# A nanobody against Peptidase M15 from Fibrobacter

A tryptophan on one helix of Peptidase M15 from Fibrobacter offers a broad aromatic face to a binder. In this case the binder is a nanobody, whose CDR2 gathers around that ring while CDR1 and CDR3 reach neighbouring helical and loop surfaces.

Target sequence, possibly a single domain: MKSEKIFPNFTLKEMLSTSTGLPNFPETWEQFVNLHSLAGFLQCVRNIYGKPIIVNSAFRSEAVNEKAGGVKSSYHLKGLAADIRGTDAKGNAELLGILKRNISQIDQLIAYRSVTSKRIRFIHVGLPEAEKKPRMQVMEK

Starting nanobody: QVQLVESGGGLVQVGGSLRLSCVVSGSVFNNWPMGWYRQAPGKRREMVADIITESSIKYAGSVKGRFTISRDNAKKTSYLQMNNVKPEDTGVYYCRLRPAFSYWGQGTQVTVSS

Predicted starting complex, target first:
Amino acid sequence: MKSEKIFPNFTLKEMLSTSTGLPNFPETWEQFVNLHSLAGFLQCVRNIYGKPIIVNSAFRSEAVNEKAGGVKSSYHLKGLAADIRGTDAKGNAELLGILKRNISQIDQLIAYRSVTSKRIRFIHVGLPEAEKKPRMQVMEK
Amino acid sequence: QVQLVESGGGLVQVGGSLRLSCVVSGSVFNNWPMGWYRQAPGKRREMVADIITESSIKYAGSVKGRFTISRDNAKKTSYLQMNNVKPEDTGVYYCRLRPAFSYWGQGTQVTVSS
């Protein structure tokens, strides 16, 4: 697994990171291109946010996606989605705000909140497939 | 705002060579995937070559071994070296940049004549 930076603040290793213990590598050229495009988008967000963005999960192989409970149509499988967070709840709210202001470039944006505190735990951001208009969906879970 | 400007197109004889350039301006990072596509009259735009890094490149089968894609990140420029050109290489060549979704250049005409 390569630890080289793709962008100033994002490495290929972290974009392929998984807690499942299963192999997690792109198999197609399009997945690989998408993942680099996704990292570039996250770098743009990072520049506005001005603080570290933690990538919980980005690319998922079919095996990783299944173990993570993801649907078969998940954009993680395409290298087009990332689950991200800041270092605290205030940072997560700032990230969500930045992402909402840039919704025209986003296919799906989901804030996952704590049931009890209602604070954002992490954010799912999905980018549109090449040649397709973004859906600009904003959801909370 | 990101802009892509192609240059280097023109008339070239069968078997000859031509070098296309694509300069990217605006707020961009050097490592975004880039590509070259072409469109002949009455046909769909097709991929010619994609590049992520100098070691991560894909070519269409019809140009493999004849065309070489490269990039100069310091100049924010992608190059397409076209060697041993054939009549079927005639068309408008477009540069592509792939951040969240594609940016395209305006195109540069390449005409292969015998």

Numbering runs sequentially along each chain, not by an antibody scheme. All structures and all shifts in binding described here are computed, with no measurement to confirm them. Each trial is compared with the baseline, the best design up to that point.

## The helical face from Trp29 to Ser37

The first trial pairs R98S and F101L in CDR3. The binder's Arg98 forms a salt bridge with target Glu30, touches Val33, and hydrogen-bonds to Asn34 and, through its backbone, Ser37. Phe101 rests against target Gln105. The pair is predicted to be harmless but no help, and the baseline stays. Ser98 keeps only a hydrogen bond to Ser37, and Leu101 grazes Gln105. New contacts from binder Pro99 to Val33 and Ala100 to Leu127 may offset the losses.

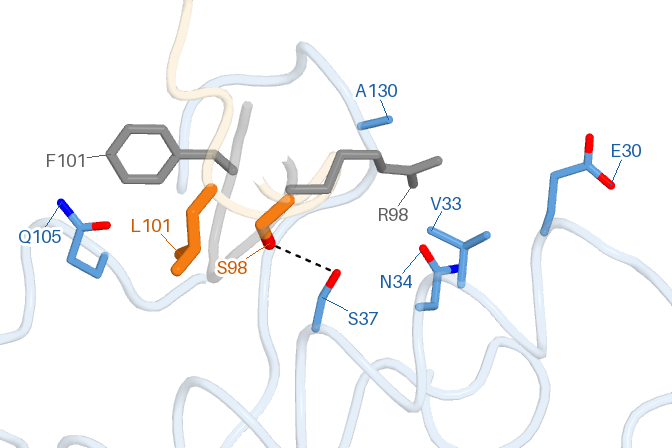
R98S and F101L near target Glu30, Val33, Asn34, Ser37 and Gln105, with old side chains gray, new ones orange and target residues blue. Dashes in these pictures mark polar contacts in a single prediction; a bond that most other predictions lack is treated as absent in the text.

D50Y changes a CDR2 aspartate that lies against target Trp29 and hydrogen-bonds to it. This swap ranks far worse, and no reliable complex emerges. A carboxylate is a compact acceptor for an indole NH, so tyrosine probably both forfeits that bond and crowds the ring.

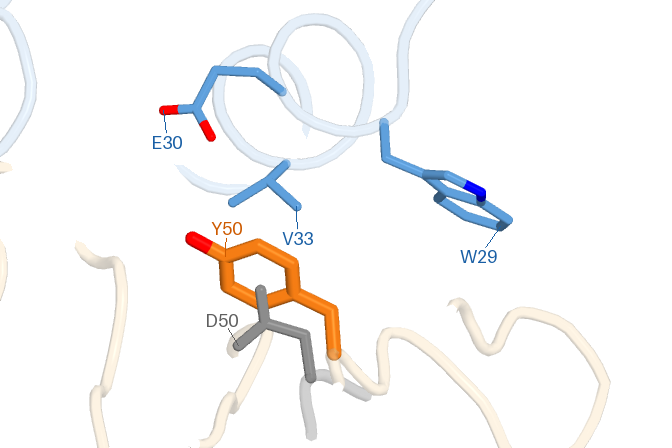
D50Y beside target Trp29, Glu30 and Val33.

Next come P33T, I52L and P99H. In the binder, Pro33 touches target Val33 and His36, Ile52 sits among Trp29, Phe32, Val33 and His36, and the Pro99 backbone bonds to Ser37. The variant underperforms badly in silico. Its placement is uncertain, and although removing two prolines could loosen the loops, no single swap can be blamed.

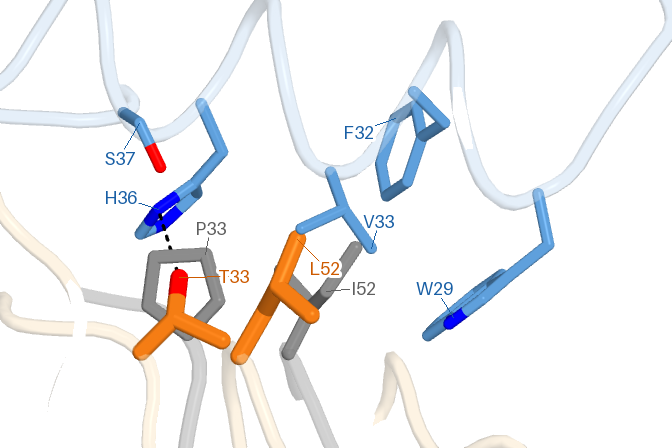
I52L and P33T facing target Trp29, Phe32, Val33 and His36.

S56M and R96W replace a binder serine next to target Trp29 and an arginine that forms a salt bridge with target Glu131. Together they are predicted to be very harmful. With no dependable pose to inspect, added bulk and lost charge are both plausible causes.

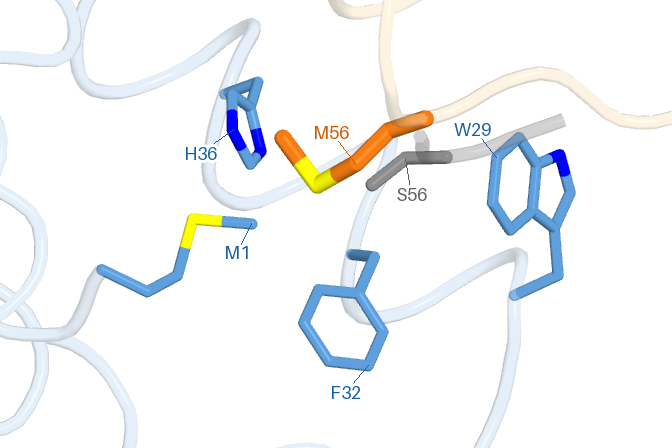
S56M near target Met1, Trp29, Phe32 and His36.

I52M and R98N alter the binder's contact with the hydrophobic patch around Trp29 and its polar links to Glu30, Asn34 and Ser37. The result ranks far below the baseline and cannot be placed with confidence. Since serine at 98 was tolerated in the first trial, the missing salt bridge is unlikely to be the whole explanation.

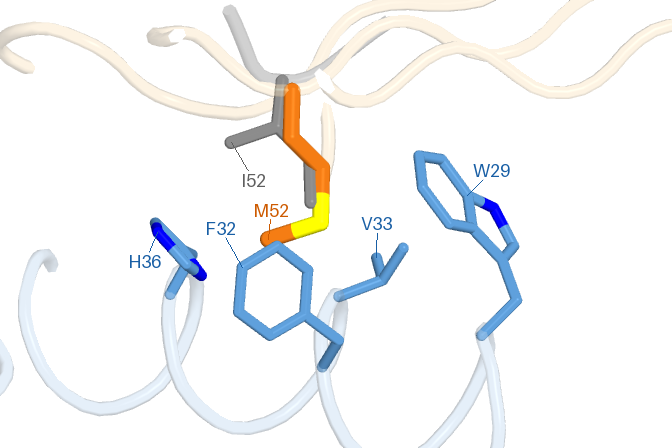
I52M overlaid on the baseline's pose, with target Trp29, Phe32, Val33 and His36.

## The Gln105 patch and the CDR2 contact

F101L is now tried alone, removing the binder ring that leans on target Gln105. It outperforms the starting design in silico and becomes the baseline. Leu101 meets target Pro134, while binder Trp32 gains contact with Ser37 and Ala100 with Leu127. A smaller, branched side chain may let CDR3 settle more comfortably. The result also suggests that R98S cancelled this benefit in the first trial.

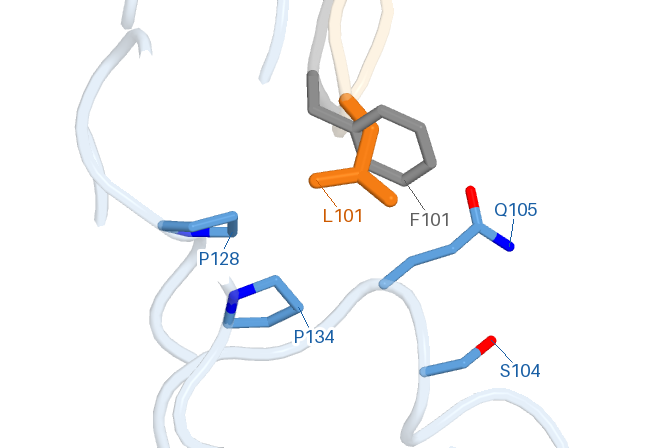
F101L among target Ser104, Gln105, Pro128 and Pro134.

D50W, I52V and I57K all fall in CDR2, where Asp50 bonds to target Trp29, Ile52 fills the adjacent patch and Ile57 only brushes Trp29. The trio ranks far worse, with no trustworthy binding geometry. A large ring at 50 recalls D50Y, though the other swaps may contribute.

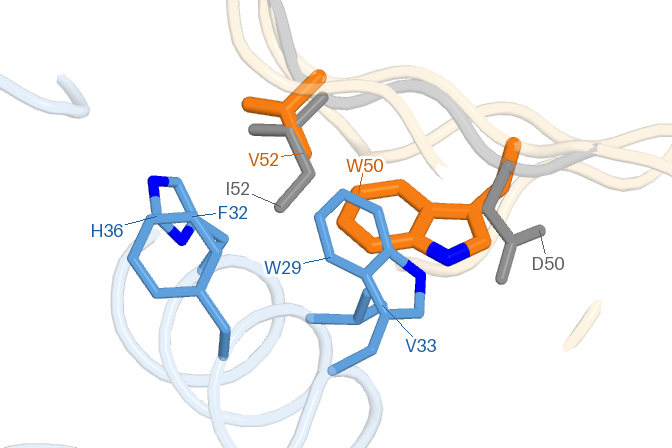
I52V and D50W overlaid on the baseline's pose, near target Trp29, Phe32, Val33 and His36.

The following trial combines S55G, A100R and L101F. Binder Ser55 has no lasting target contact, Ala100 touches Leu127, and Leu101 touches Pro134. The combination is predicted to be strongly harmful. Arg100 reaches target Phe41, Gln105 and Leu127 and hydrogen-bonds to Gln105, and framework Trp104 bonds to Glu131. However, Phe101 loses touch with the target, and Gly55 remains clear of it. The new contacts may not repay the loss of leucine and the cost of confining a charged side chain beside nonpolar residues.

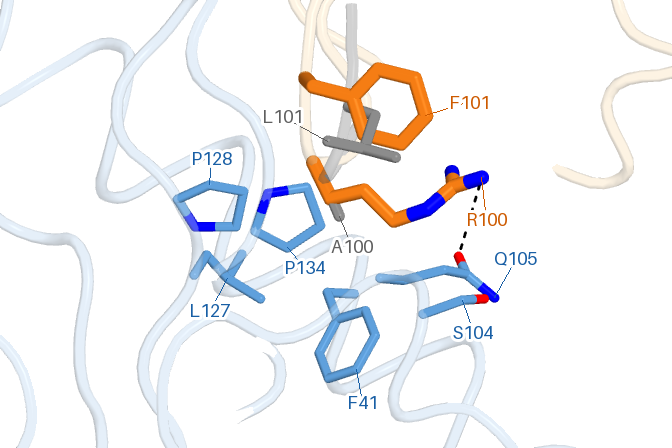
A100R and L101F near target Phe41, Gln105, Leu127 and Pro134.

## The flanks at Phe7 and Glu131

F29Y, I52L and S56T are each conservative. The binder's Phe29 nestles against target Phe7, Gln43 and Cys44, while Ile52 and Ser56 border target Trp29. This design ranks much worse. Leu52 and Thr56 keep their predecessors' partners, but Tyr29 trades Cys44 for Pro8, and binder Pro33 loses Val33. The added hydroxyl may push the ring out of its niche, although that swap is not tested separately.

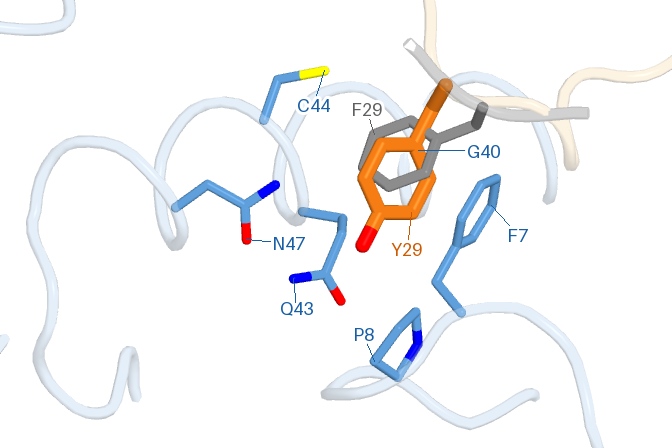
F29Y near target Phe7, Pro8, Gln43 and Cys44.

R96N, alone, removes the binder arginine paired with target Glu131. It underperforms by a wide margin in silico. Asn96 makes no persistent contact, presumably because it is too short and lacks the positive charge that suits this acidic neighbour.

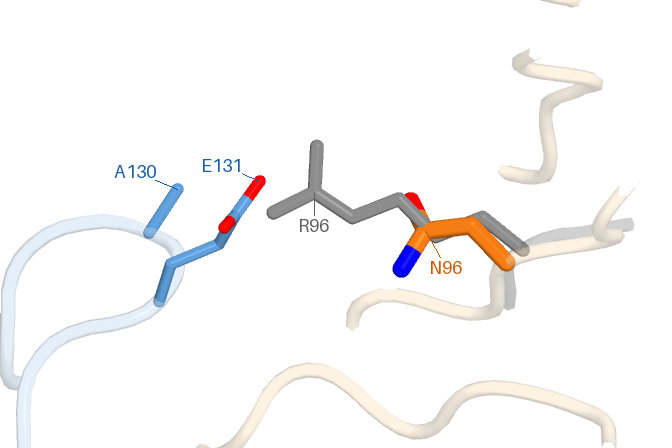
R96N near target Ala130 and Glu131.

N31G and S102T act on different loops. Binder Asn31 hydrogen-bonds to the backbone of target Ile6 and touches Phe7, whereas Ser102 has no stable partner. The pair is predicted to be helpful and is carried forward. Gly31 only skims Phe7, but Thr102 lies against Glu131 and bonds to its backbone, and binder Trp104 also meets Glu131.

The binder's Arg98 leaves Glu30 and Val33 for Ala130 and the Pro128 backbone, and Arg96 loses its salt bridge, so that bridge is not indispensable. A closer fit to this target loop may explain the gain, though glycine's flexibility could also matter.

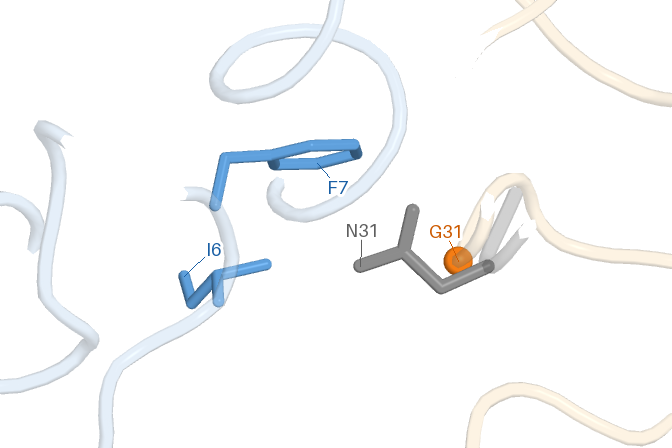
N31G beside target Ile6 and Phe7.

## The Trp29 and Pro134 contacts together

D50H, I52T and L101W change the binder's hydrogen-bond partner for Trp29, the isoleucine beside it, and the leucine now touching target Gln105 and Pro134. The variant ranks far worse and yields no credible pose. A ring at 50, polarity at 52 and bulk at 101 could each be responsible.

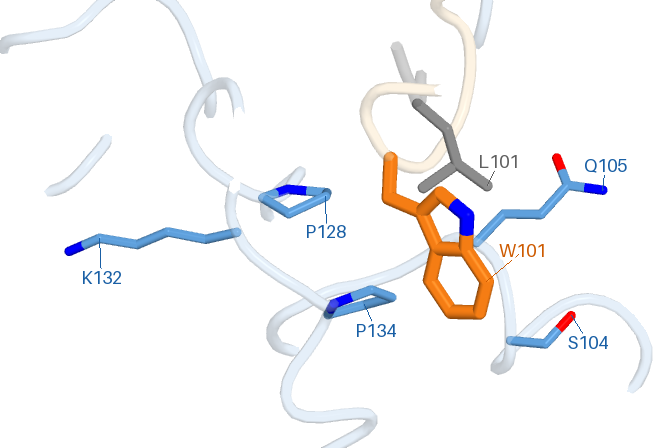
L101W near target Ser104, Gln105, Pro128 and Pro134.

## The surface between Phe7 and Cys44

W32F shrinks a binder ring that spans target Phe7, Ser37, Gly40 and Cys44, and T102S reverses the swap at Glu131. The two underperform in silico. Phe32 keeps the same partners, but Ser102 disengages and binder Phe29 loses Phe7. Arg98 returns from Pro128 and Ala130 to Glu30 and Val33. This fits a useful role for threonine at 102 without isolating it.

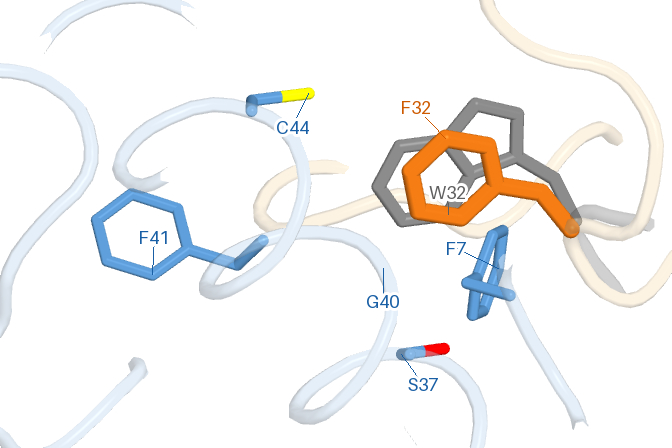
W32F among target Phe7, Ser37, Gly40 and Cys44.

F29V and I52M replace the binder ring against Phe7, Gln43 and Cys44 and the isoleucine next to target Trp29. This pairing is predicted to be harmful. Val29 no longer reaches Gln43, and although Met52 retains the isoleucine's partners, Ser56 slips off Trp29. New contacts from binder Trp32 to Phe41 and Ala100 to Gln105 do not compensate, perhaps because valine underfills its site.

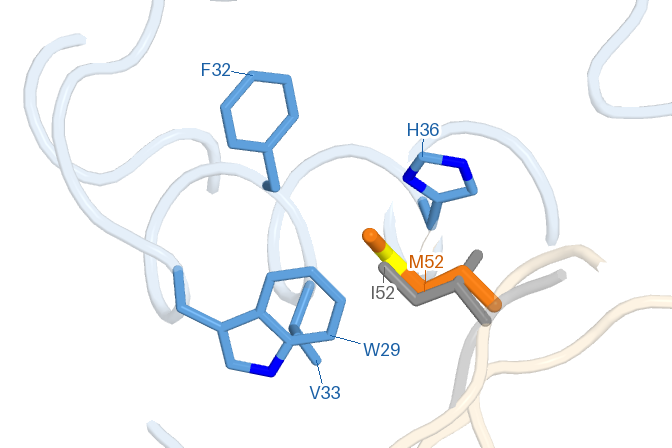
I52M facing target Trp29, Phe32, Val33 and His36.

F29W enlarges that same binder ring, while L101Q makes the contact with target Gln105 and Pro134 polar. The design ranks worse. The new tryptophan leaves Phe7 and Cys44 for Pro8 and Asn47, keeping Gln43. Gln101 holds both partners and bonds to the Ser104 backbone, but binder Thr102 loses its hydrogen bond and Ser56 its contact with target Trp29. The larger ring may simply not fit where phenylalanine does.

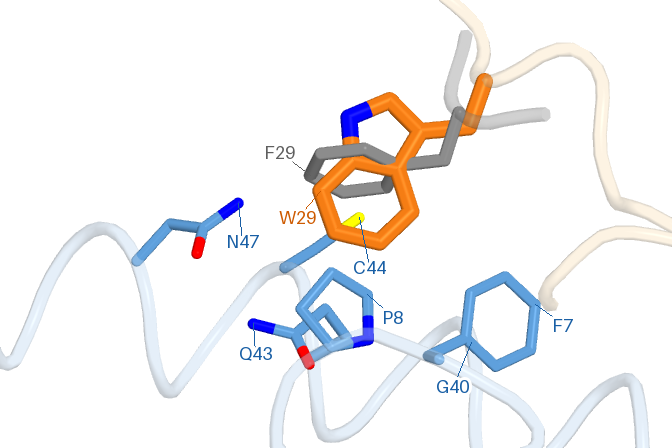
F29W near target Phe7, Pro8, Gln43, Cys44 and Asn47.

F29W then appears with R96D and R98K. Binder Phe29 occupies its usual niche, and Arg96 only grazes Val33, Ala130 and Glu131. Arg98 bonds to Asn34, Ser37 and Pro128 and touches Ala130. The set underperforms severely in silico, leaving the pose unresolved. Aspartate may repel Glu131, and lysine cannot reproduce arginine's spread of hydrogen bonds, but the causes cannot be separated.

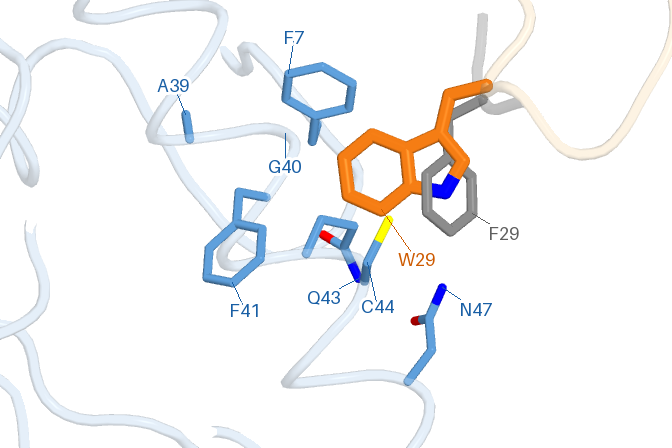
F29W overlaid on the baseline's pose, near target Phe7, Gln43, Cys44 and Asn47.

W32L, E54D and P99A involve all three CDRs. Binder Trp32 covers target Phe7, Ser37, Gly40 and Cys44, Glu54 has no regular partner, and Pro99 lightly touches Ser37. The variant ranks better and becomes the baseline. Leu32 keeps only Phe7, while Asp54 and Ala99 engage no more than their predecessors. Binder Arg98 regains Glu30 and Val33 while releasing Pro128, and Ala100 gains Gln105. The loops may sit more easily, but the contacts do not clearly explain the gain or single out a swap.

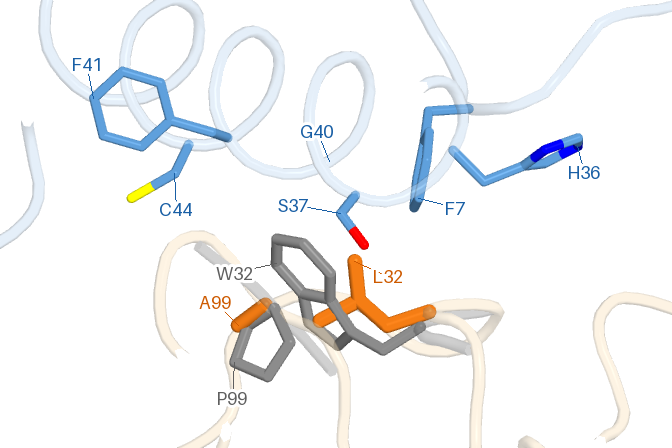
W32L and P99A near target Phe7, Ser37, Gly40 and Cys44.

## The whole interface

That last variant is the best overall, ranking far better than the start with a confidently predicted interface. It carries N31G, W32L, E54D, P99A, F101L and S102T.

Final nanobody: QVQLVESGGGLVQVGGSLRLSCVVSGSVFNGLPMGWYRQAPGKRREMVADIITDSSIKYAGSVKGRFTISRDNAKKTSYLQMNNVKPEDTGVYYCRLRAALTYWGQGTQVTVSS

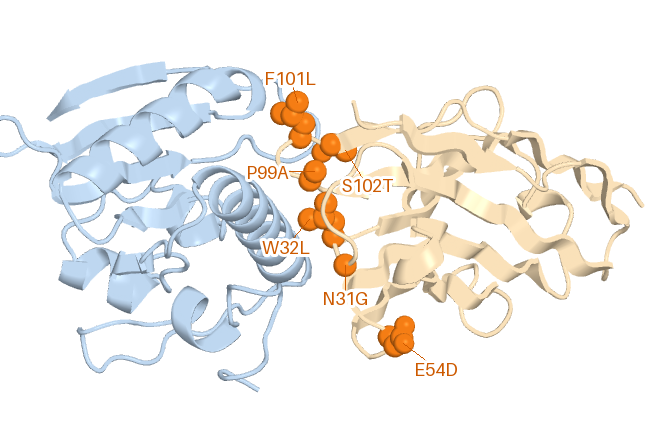
The final complex, with the target pale blue, the binder pale orange and side chains that differ from the start as orange spheres.

Around target Trp29, the predictions favor a compact hydrogen-bond acceptor, binder Asp50, with Ser56 and Lys58 alongside. Nonpolar Ile52 and Pro33 cover the adjoining Val33 and His36. Against target Phe7, Gln43, Cys44 and Asn47 they favor Phe29, with room for a leucine at 32. The preferences at 29, 33, 52 and 56 rest only on combined swaps.

In CDR3, they favor Arg98 reaching target Glu30, Asn34 and Ser37, and a small Ala100 against Phe41, Gln105 and Leu127. Leu101 suits Gln105 and Pro134, and Thr102 bonds to the Glu131 backbone, with Trp104 nearby. Arg96 is worth retaining even without a persistent salt bridge.

The predictions discourage rings at binder positions 50 and 101, shortening Arg96 and, less certainly, resizing Phe29 or enlarging Ala100. On this target, well-fitted side chains of modest size tend to rank above larger ones, even when those add contacts.